# Side-chain swaps in a minibinder against a bacterial phasin domain-containing protein

The target is a phasin domain-containing protein from bacteria.

Target sequence: MNQKQTQAKQTKEKKMDQKQMMKQMLEMNKMACDNAFQSIVTIQEQTQAMTNKFIEQASWLPAEAKKAIDEWLASYKKGREDFKKLVDTAYANMLKSF

Starting binder sequence: SIVDEIKELMEDADDDDKLFIFMMTLMVAIRYTMFFPDPDERRELSEKLKEVVDAMEEGNIDEAIEALKRLISVMEEYSEEAIEQLN

Co-folded model of the target and the binder:
Amino acid sequence: MNQKQTQAKQTKEKKMDQKQMMKQMLEMNKMACDNAFQSIVTIQEQTQAMTNKFIEQASWLPAEAKKAIDEWLASYKKGREDFKKLVDTAYANMLKSF
Amino acid sequence: SIVDEIKELMEDADDDDKLFIFMMTLMVAIRYTMFFPDPDERRELSEKLKEVVDAMEEGNIDEAIEALKRLISVMEEYSEEAIEQLN
């Protein structure tokens, strides 16, 4: 006699389980994004350090070329940081649904 | 195209399914944008992602979906340009 109520409760509980799975997927993917971003930062910081050492030793390079390389590195770092802020905000907004 | 596939998935979706498809698609798009190292391409992709975020903050899911399609369209354009240069 309560089969319809039991089925409706089970359907509601299944939808709640699906929302919790989506929340966990978003959280796992955010952690994966953070780990990947940290790897990118590490590689880029190492590349910047090597590039700076090369520029210091490259007496054949014009000073304007050295300055342009420094500006590329700084612009790349700022773009990376700005992108990460947007990603963090996007995930925060998605997680508000839960 | 990916944009056309998103459009087809959305045509018969109710609001809950639209939100689900949107979130799944955005997760994938974010991970994909992390692999565009060119500063100018990343700047444009960041501008398109900001449009998605702004629409989400306004609570306008239909505009957020349209902004997400624009982000993906730019990503497809950059991928096609790279392939054409190889050929």

All structures and binding outcomes described here are computed predictions, not measurements.

## Trial 1: F20Y + M27E

When F20Y + M27E is introduced into the starting design, predicted binding is greatly weakened. In the binder's helix 2, F20 lies against target M22, and M27 against target M25, L26, N29 and Y91. The variant has no reliable placement on the target. A carboxylate in the largely nonpolar surroundings of M27 is a plausible cause, though the swaps are not separated. The starting design remains the running best.

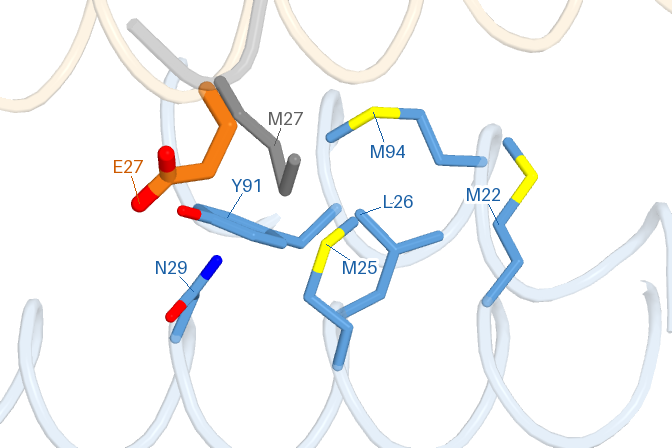
Binder swap M27E near target M25, L26, N29 and Y91, with the old side chain gray, the new one orange and target residues blue. Here and below, any dashes link polar atoms that lie close in one sampled model; the discussion ignores those that don't recur across predictions.

## Trial 2: R31Q + M34L + P37G + E57W

The short version for R31Q + M34L + P37G + E57W: likely much worse binding. Binder R31 originally meets target C33, while M34 reaches target C33, A36, F37 and F83. The binder's loop residue P37 only grazes target Y76, and its E57 grazes target T89 and N93. Branched leucine may fit less well than flexible methionine, and glycine may loosen the loop, but the modelled complex is too uncertain to tell. The swaps are dropped.

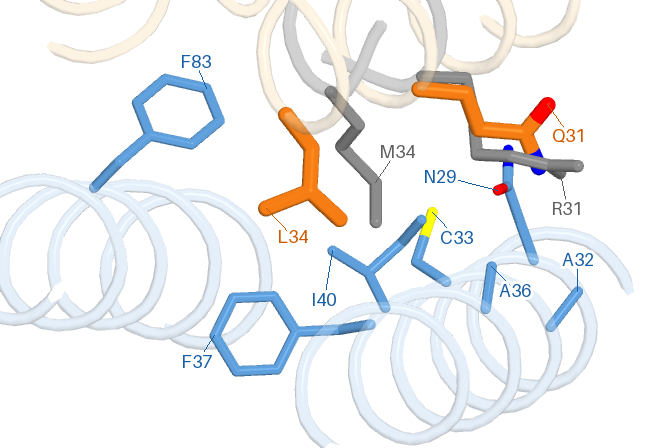
Binder swaps M34L and R31Q near target C33, A36, F37 and F83.

## Trial 3: D16E

With D16E, the binder likely ranks alongside the running best. Binder D16, in helix 2, has no persistent target contact. The longer glutamate keeps the charge and just brushes target K15, apparently too lightly to matter. D16 is retained.

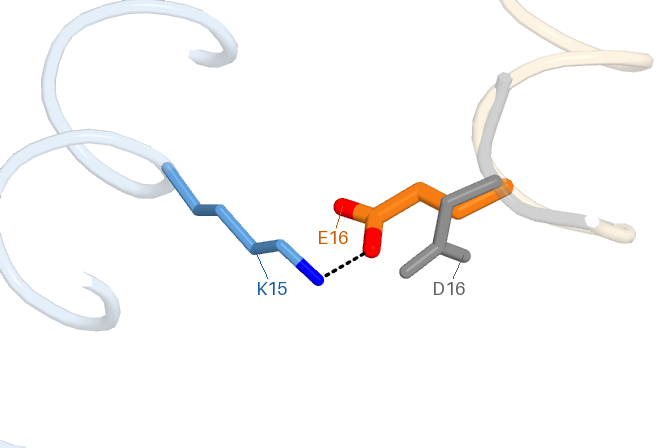
Binder swap D16E near target K15.

## Trial 4: E5T + F22Y

When E5T + F22Y is introduced, predicted binding is weakened. Binder position 5, in helix 1, stays clear of the target. Binder F22 has no regular contact either, and Y22 gains only a glancing one with target M94. Meanwhile, binder M56 loses its packing against target N93 and M94, so the cost may be an indirect shift in the interface. Neither swap is kept.

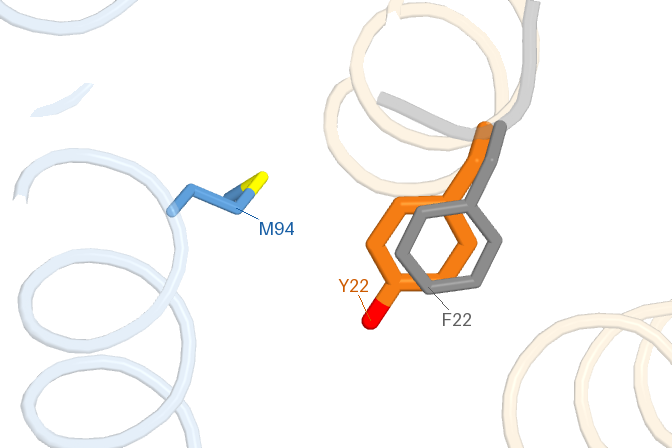
Binder swap F22Y near target M94.

## Trial 5: R31Q + M34F

The short version for R31Q + M34F: likely worse binding. Binder Q31 only skims target N29 and C33, whereas R31 rests against C33. Binder F34 keeps target C33 and reaches I40, but gives up A36, F37 and F83. Binder R42 and L49 gain target F83 and V87, respectively, without rescuing the variant. A rigid ring may follow this surface less well than methionine, although R31Q could also contribute. The running best is unchanged.

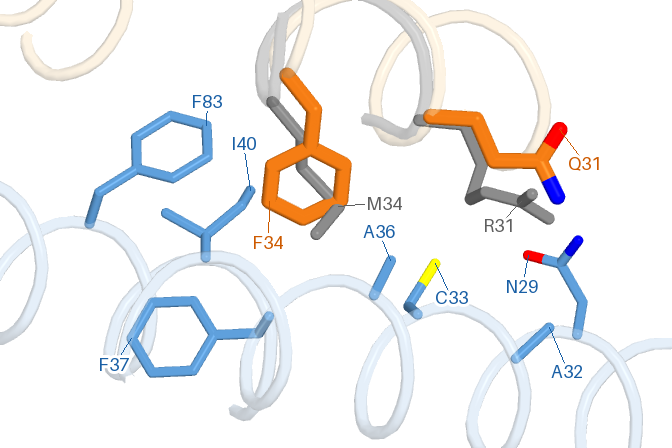
Binder swaps M34F and R31Q near target C33, A36, F37, I40 and F83.

## Trial 6: L19I + I30Y + R31Y + L49I

With L19I + I30Y + R31Y + L49I, the binder likely ranks far below the running best. Before the swaps, binder L19 grazes target S97, I30 sits against target V87 and Y91, R31 meets target C33, and L49 lies on target F83 and L86. Afterward, no dependable binding arrangement emerges. Adjacent tyrosines may crowd the helix 2 face, but the isoleucines also alter side-chain shape. None is carried forward.

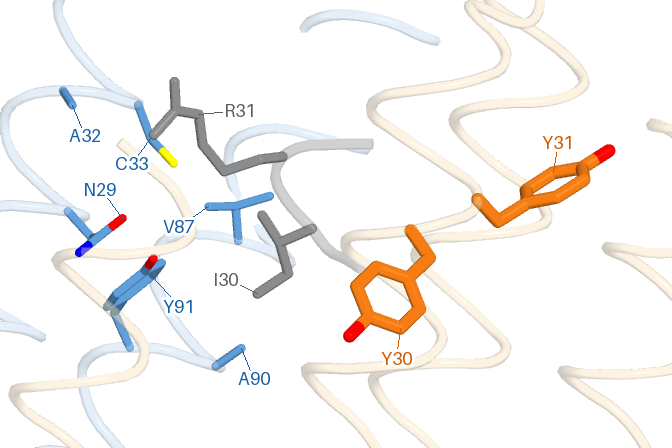
Binder swaps I30Y and R31Y near target C33, V87 and Y91, with the variant laid onto the earlier design's pose.

## Trial 7: S46T

When S46T is introduced, predicted binding is improved. Binder S46, in helix 3, only brushes target F83 and L86. Threonine adds a methyl group and packs against F83, a sensible match for an aromatic surface.

Other contacts shift too. Binder D14 forms a salt bridge with target K15, F35 gains target A36, and V53 gains target L86. Binder P39, L49 and M56 lose target Y76, L86 and M94, respectively. The benefit belongs to this swap, but may reflect resettling as well as local packing. This variant becomes the running best.

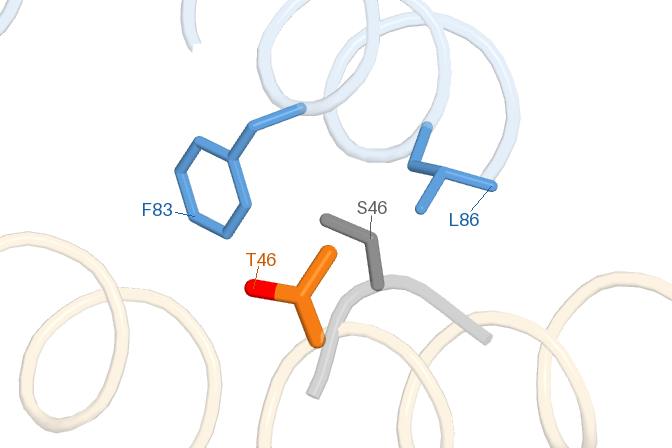
Binder swap S46T near target F83 and L86.

## Trial 8: M23A + M56Q

The short version for M23A + M56Q: likely better binding. Despite its smaller size, binder A23 keeps methionine's contacts with target M22, M94 and F98. In helix 3, binder M56 lies against target A90 and N93; Q56 keeps N93 and hydrogen-bonds to the A90 backbone. Binder L19 also settles against target S97 and F98, and P39 regains target Y76. Alanine may permit a closer approach while glutamine adds a polar anchor, but their contributions are not separable. Both join the running best.

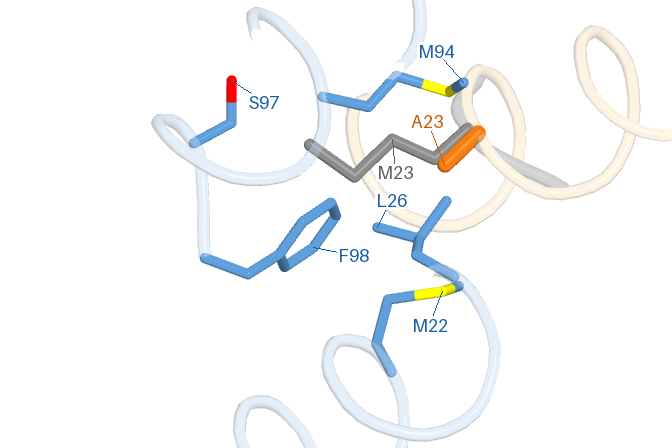
Binder swap M23A near target M22, M94 and F98.

## Trial 9: L19E + F20Y + P37T + K69L

With L19E + F20Y + P37T + K69L, the binder likely ranks above the running best. Binder E19 gives up leucine's contact with target F98 but hydrogen-bonds to target S97. Binder Y20 keeps target M22, adds F98 and hydrogen-bonds to the backbone of target K19, which phenylalanine's side chain cannot do. Binder T37 just reaches target Y76, and position 69, in helix 4, remains off the interface.

Binder F22, A23 and L26 gain target M94, L26 and A90, respectively. The binder's D14 salt bridge is lost, as are its A23 contact with target M22 and M27 contact with target Y91. The new hydrogen bonds plausibly help, though no swap is isolated. All four are carried forward. That F20Y is tolerated here points toward M27E as the problem in trial 1.

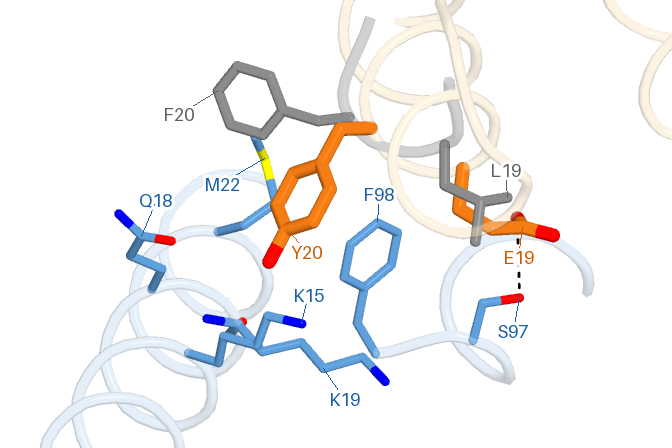
Binder swaps F20Y and L19E near target K19, M22, S97 and F98.

## Trial 10: D16E

When D16E is introduced into this running best, predicted binding is essentially unchanged. Binder D16 has no lasting contact, whereas E16 now forms a salt bridge with target K15. Such a pair may gain little if both charges are already well solvated. D16 again stays.

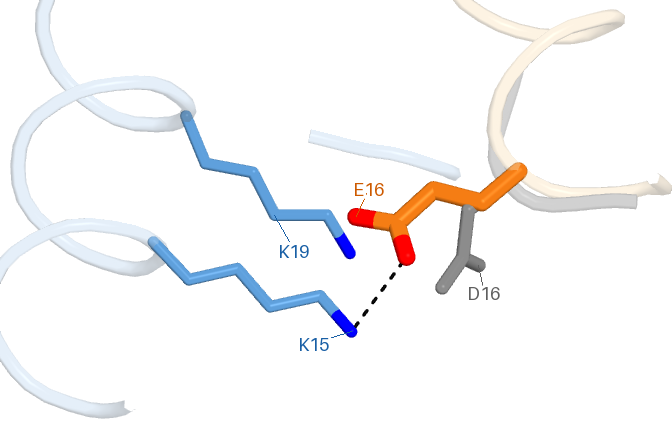
Binder swap D16E near target K15 and K19.

## Trial 11: Y20V + M27N + T46I + L49K

The short version for Y20V + M27N + T46I + L49K: likely much worse binding. Valine removes the ring and hydroxyl of binder Y20, and asparagine shortens and polarizes M27, which lies along target M25, L26 and N29. Binder T46 by now only grazes target F83 and L86, while L49 covers both and V87, an unpromising site for lysine's charge. The variant cannot be placed with confidence, plausibly because it loses nonpolar packing on both helices. It is set aside.

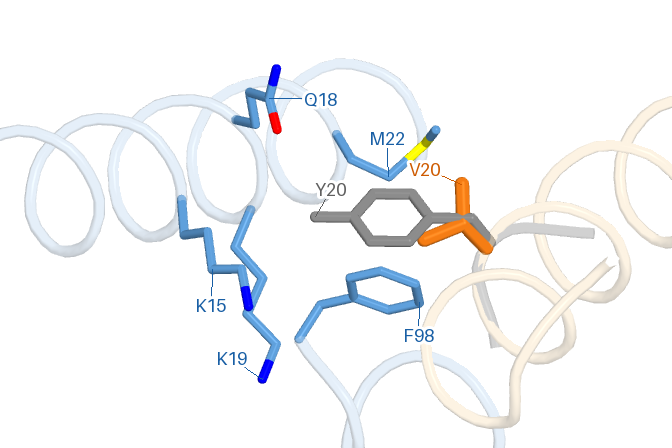
Binder swap Y20V near target K19, M22 and F98, with the variant laid onto the earlier design's pose.

## Trial 12: I30V + T46S + L49I + Q56M

With I30V + T46S + L49I + Q56M, the binder likely ranks far below the running best. Valine shortens binder I30 where it meets target V87, and isoleucine reshapes L49 over target F83, L86 and V87. The reversions remove the methyl of binder T46 and the Q56 amide that bonds to target A90. No trustworthy pose results, suggesting that modest changes can add up around one surface. The running best stands.

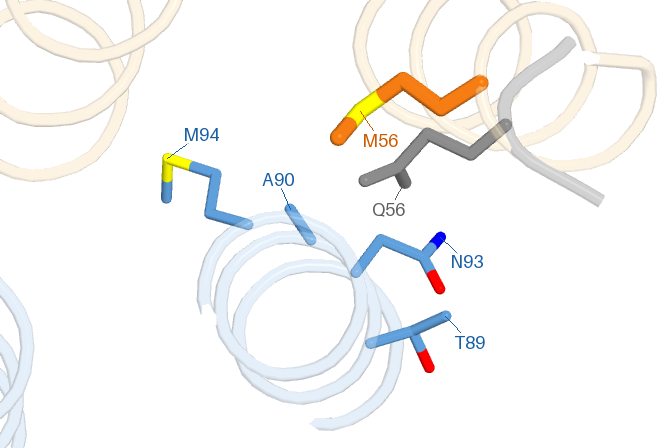
Binder swap Q56M near target A90 and N93.

## Trial 13: F22Y + A23G + L45H + V53M

When F22Y + A23G + L45H + V53M is introduced, predicted binding is greatly weakened. Binder Y22 loses phenylalanine's contact with target M94. Binder G23 only skims M94, whereas alanine packs against target L26, M94 and F98. Binder H45 loses leucine's faint contact with target F83, while M53 keeps valine's partners, target L86, T89 and A90.

Binder E19 also lets go of target S97, and binder L26 of target A90. Binder M27, M34 and T46 gain target Y91, F83 and L86, respectively, without compensating. Glycine may leave a gap and destabilize helix 2, though it is not tested alone. The swaps are discarded.

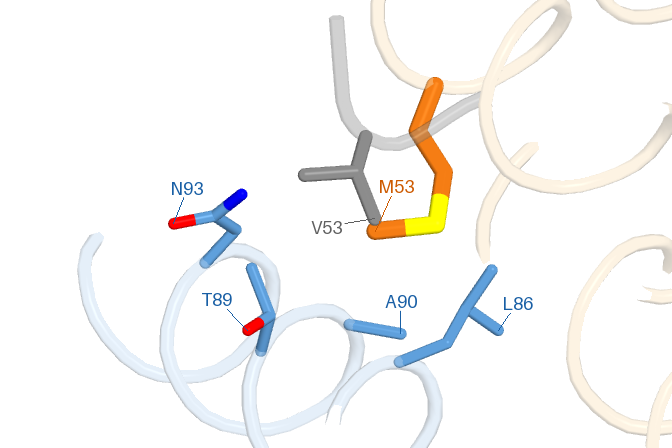
Binder swap V53M near target L86, T89 and A90.

## Trial 14: Y32A + T33I + R42L + E57N

The short version for Y32A + T33I + R42L + E57N: likely worse binding. Binder position 32 stays off the target, and I33 keeps threonine's contact with target F83. Binder L42 extends arginine's contact with F83 to target Y76, G79 and R80, and N57 turns a glancing contact with target N93 into a hydrogen bond. Binder P39 and T46 gain target W72 and D82, respectively. These added contacts do not explain the decline. The variant is not kept.

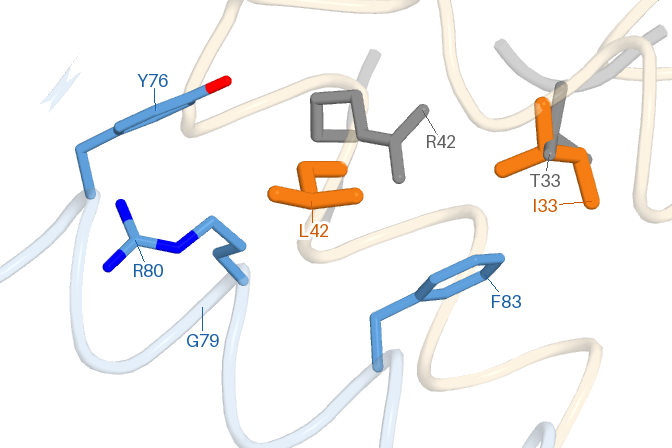
Binder swaps R42L and T33I near target Y76, G79, R80 and F83.

## Trial 15: E19Q + L26R

With E19Q + L26R, the binder likely ranks far below the running best, and its position on the target becomes uncertain. Glutamine could in principle preserve the hydrogen bond from binder E19 to target S97. Binder L26, however, nestles against target A90, Y91 and M94, so a long, charged arginine there is the more plausible cause. Both swaps are dropped.

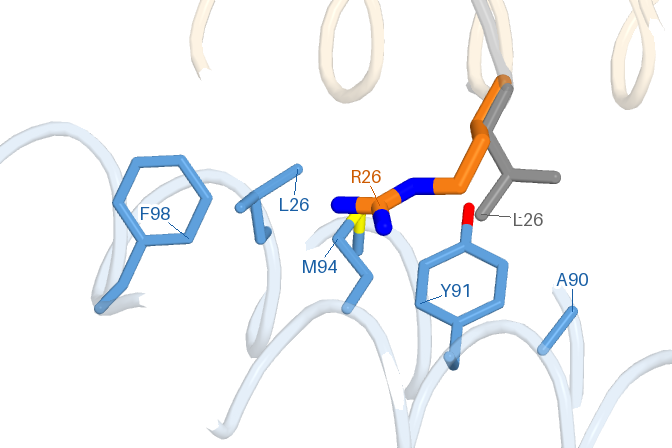
Binder swap L26R near target A90, Y91 and M94, with the variant laid onto the earlier design's pose.

## Trial 16: E19K + V74A

When E19K + V74A is introduced, predicted binding is weakened. Binder K19 replaces glutamate's hydrogen bond to target S97 with one to that residue's backbone, and packs against target F98 instead of S97. Binder position 74, in helix 4, contacts the target in neither form. Either the charge reversal or poorer packing within the binder could be responsible. The running best is retained.

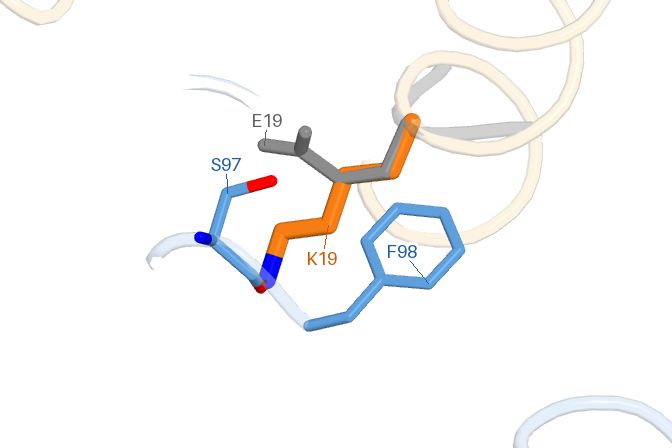
Binder swap E19K near target S97 and F98.

## Trial 17: Y20L + M24V + T37L + L49S

The short version for Y20L + M24V + T37L + L49S: likely much worse binding. Leucine cannot make the hydrogen bond of binder Y20, and valine has less reach than binder M24, which lies against target M22 and M25. Binder T37 only brushes target Y76, but serine at binder position 49 removes most of the side chain covering target F83, L86 and V87. Lost packing may explain why no convincing complex is modelled. None of the swaps is kept.

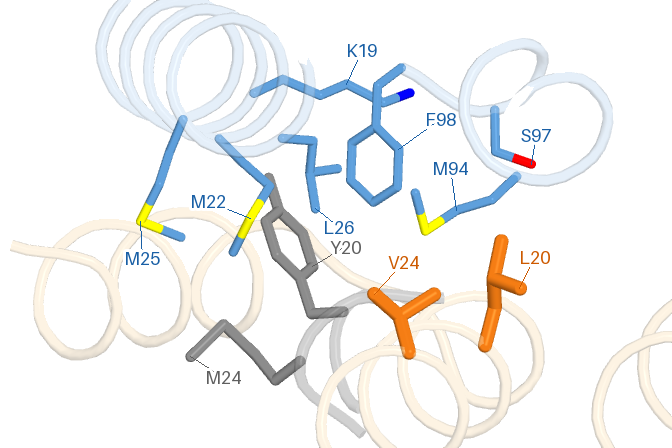
Binder swaps Y20L and M24V near target K19, M22, M25 and F98, with the variant laid onto the earlier design's pose.

## Final design

The overall best is the trial 9 design, carrying L19E + F20Y + M23A + P37T + S46T + M56Q + K69L. It is predicted to bind far better than the starting design, with a confidently modelled interface.

Final binder sequence: SIVDEIKELMEDADDDDKEYIFAMTLMVAIRYTMFFTDPDERRELTEKLKEVVDAQEEGNIDEAIEALLRLISVMEEYSEEAIEQLN

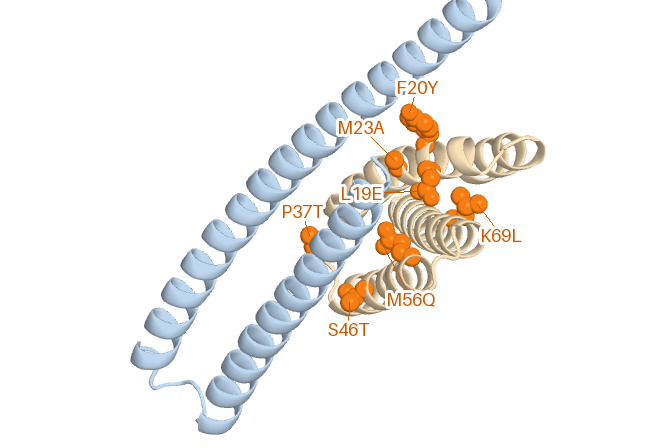
The whole final complex, with the target pale blue, the binder pale orange and side chains that differ from the start as orange spheres.

## What the target wants from a binder

The predictions favor a largely nonpolar face across binder helices 2 and 3. Binder M24 and M27 cover the target's M22–N29 stretch, and M34 meets target C33 and A36. Binder F22, L26, I30, L49 and V53 cover target F83–M94, supported by T33, R42 and K50. A small side chain suits binder position 23, where alanine fits against target L26, M94 and F98. Threonine is favored over serine at binder position 46, the only improvement traced to a single swap.

Around this face, the favored design places hydrogen-bonding side chains: binder E19 to target S97, Y20 to the target K19 backbone, and Q56 to the target A90 backbone.

The predictions disfavor variants with charged or polar residues at binder positions 26, 27 or 49, glycine at 23, tyrosine at 22, or replacements for I30 or M34, although all of these are tested alongside other swaps. Extra contacts alone are no guide: the salt bridge from binder E16 to target K15 leaves predicted binding about the same, and the variant with broader packing at binder position 42 is predicted to bind worse.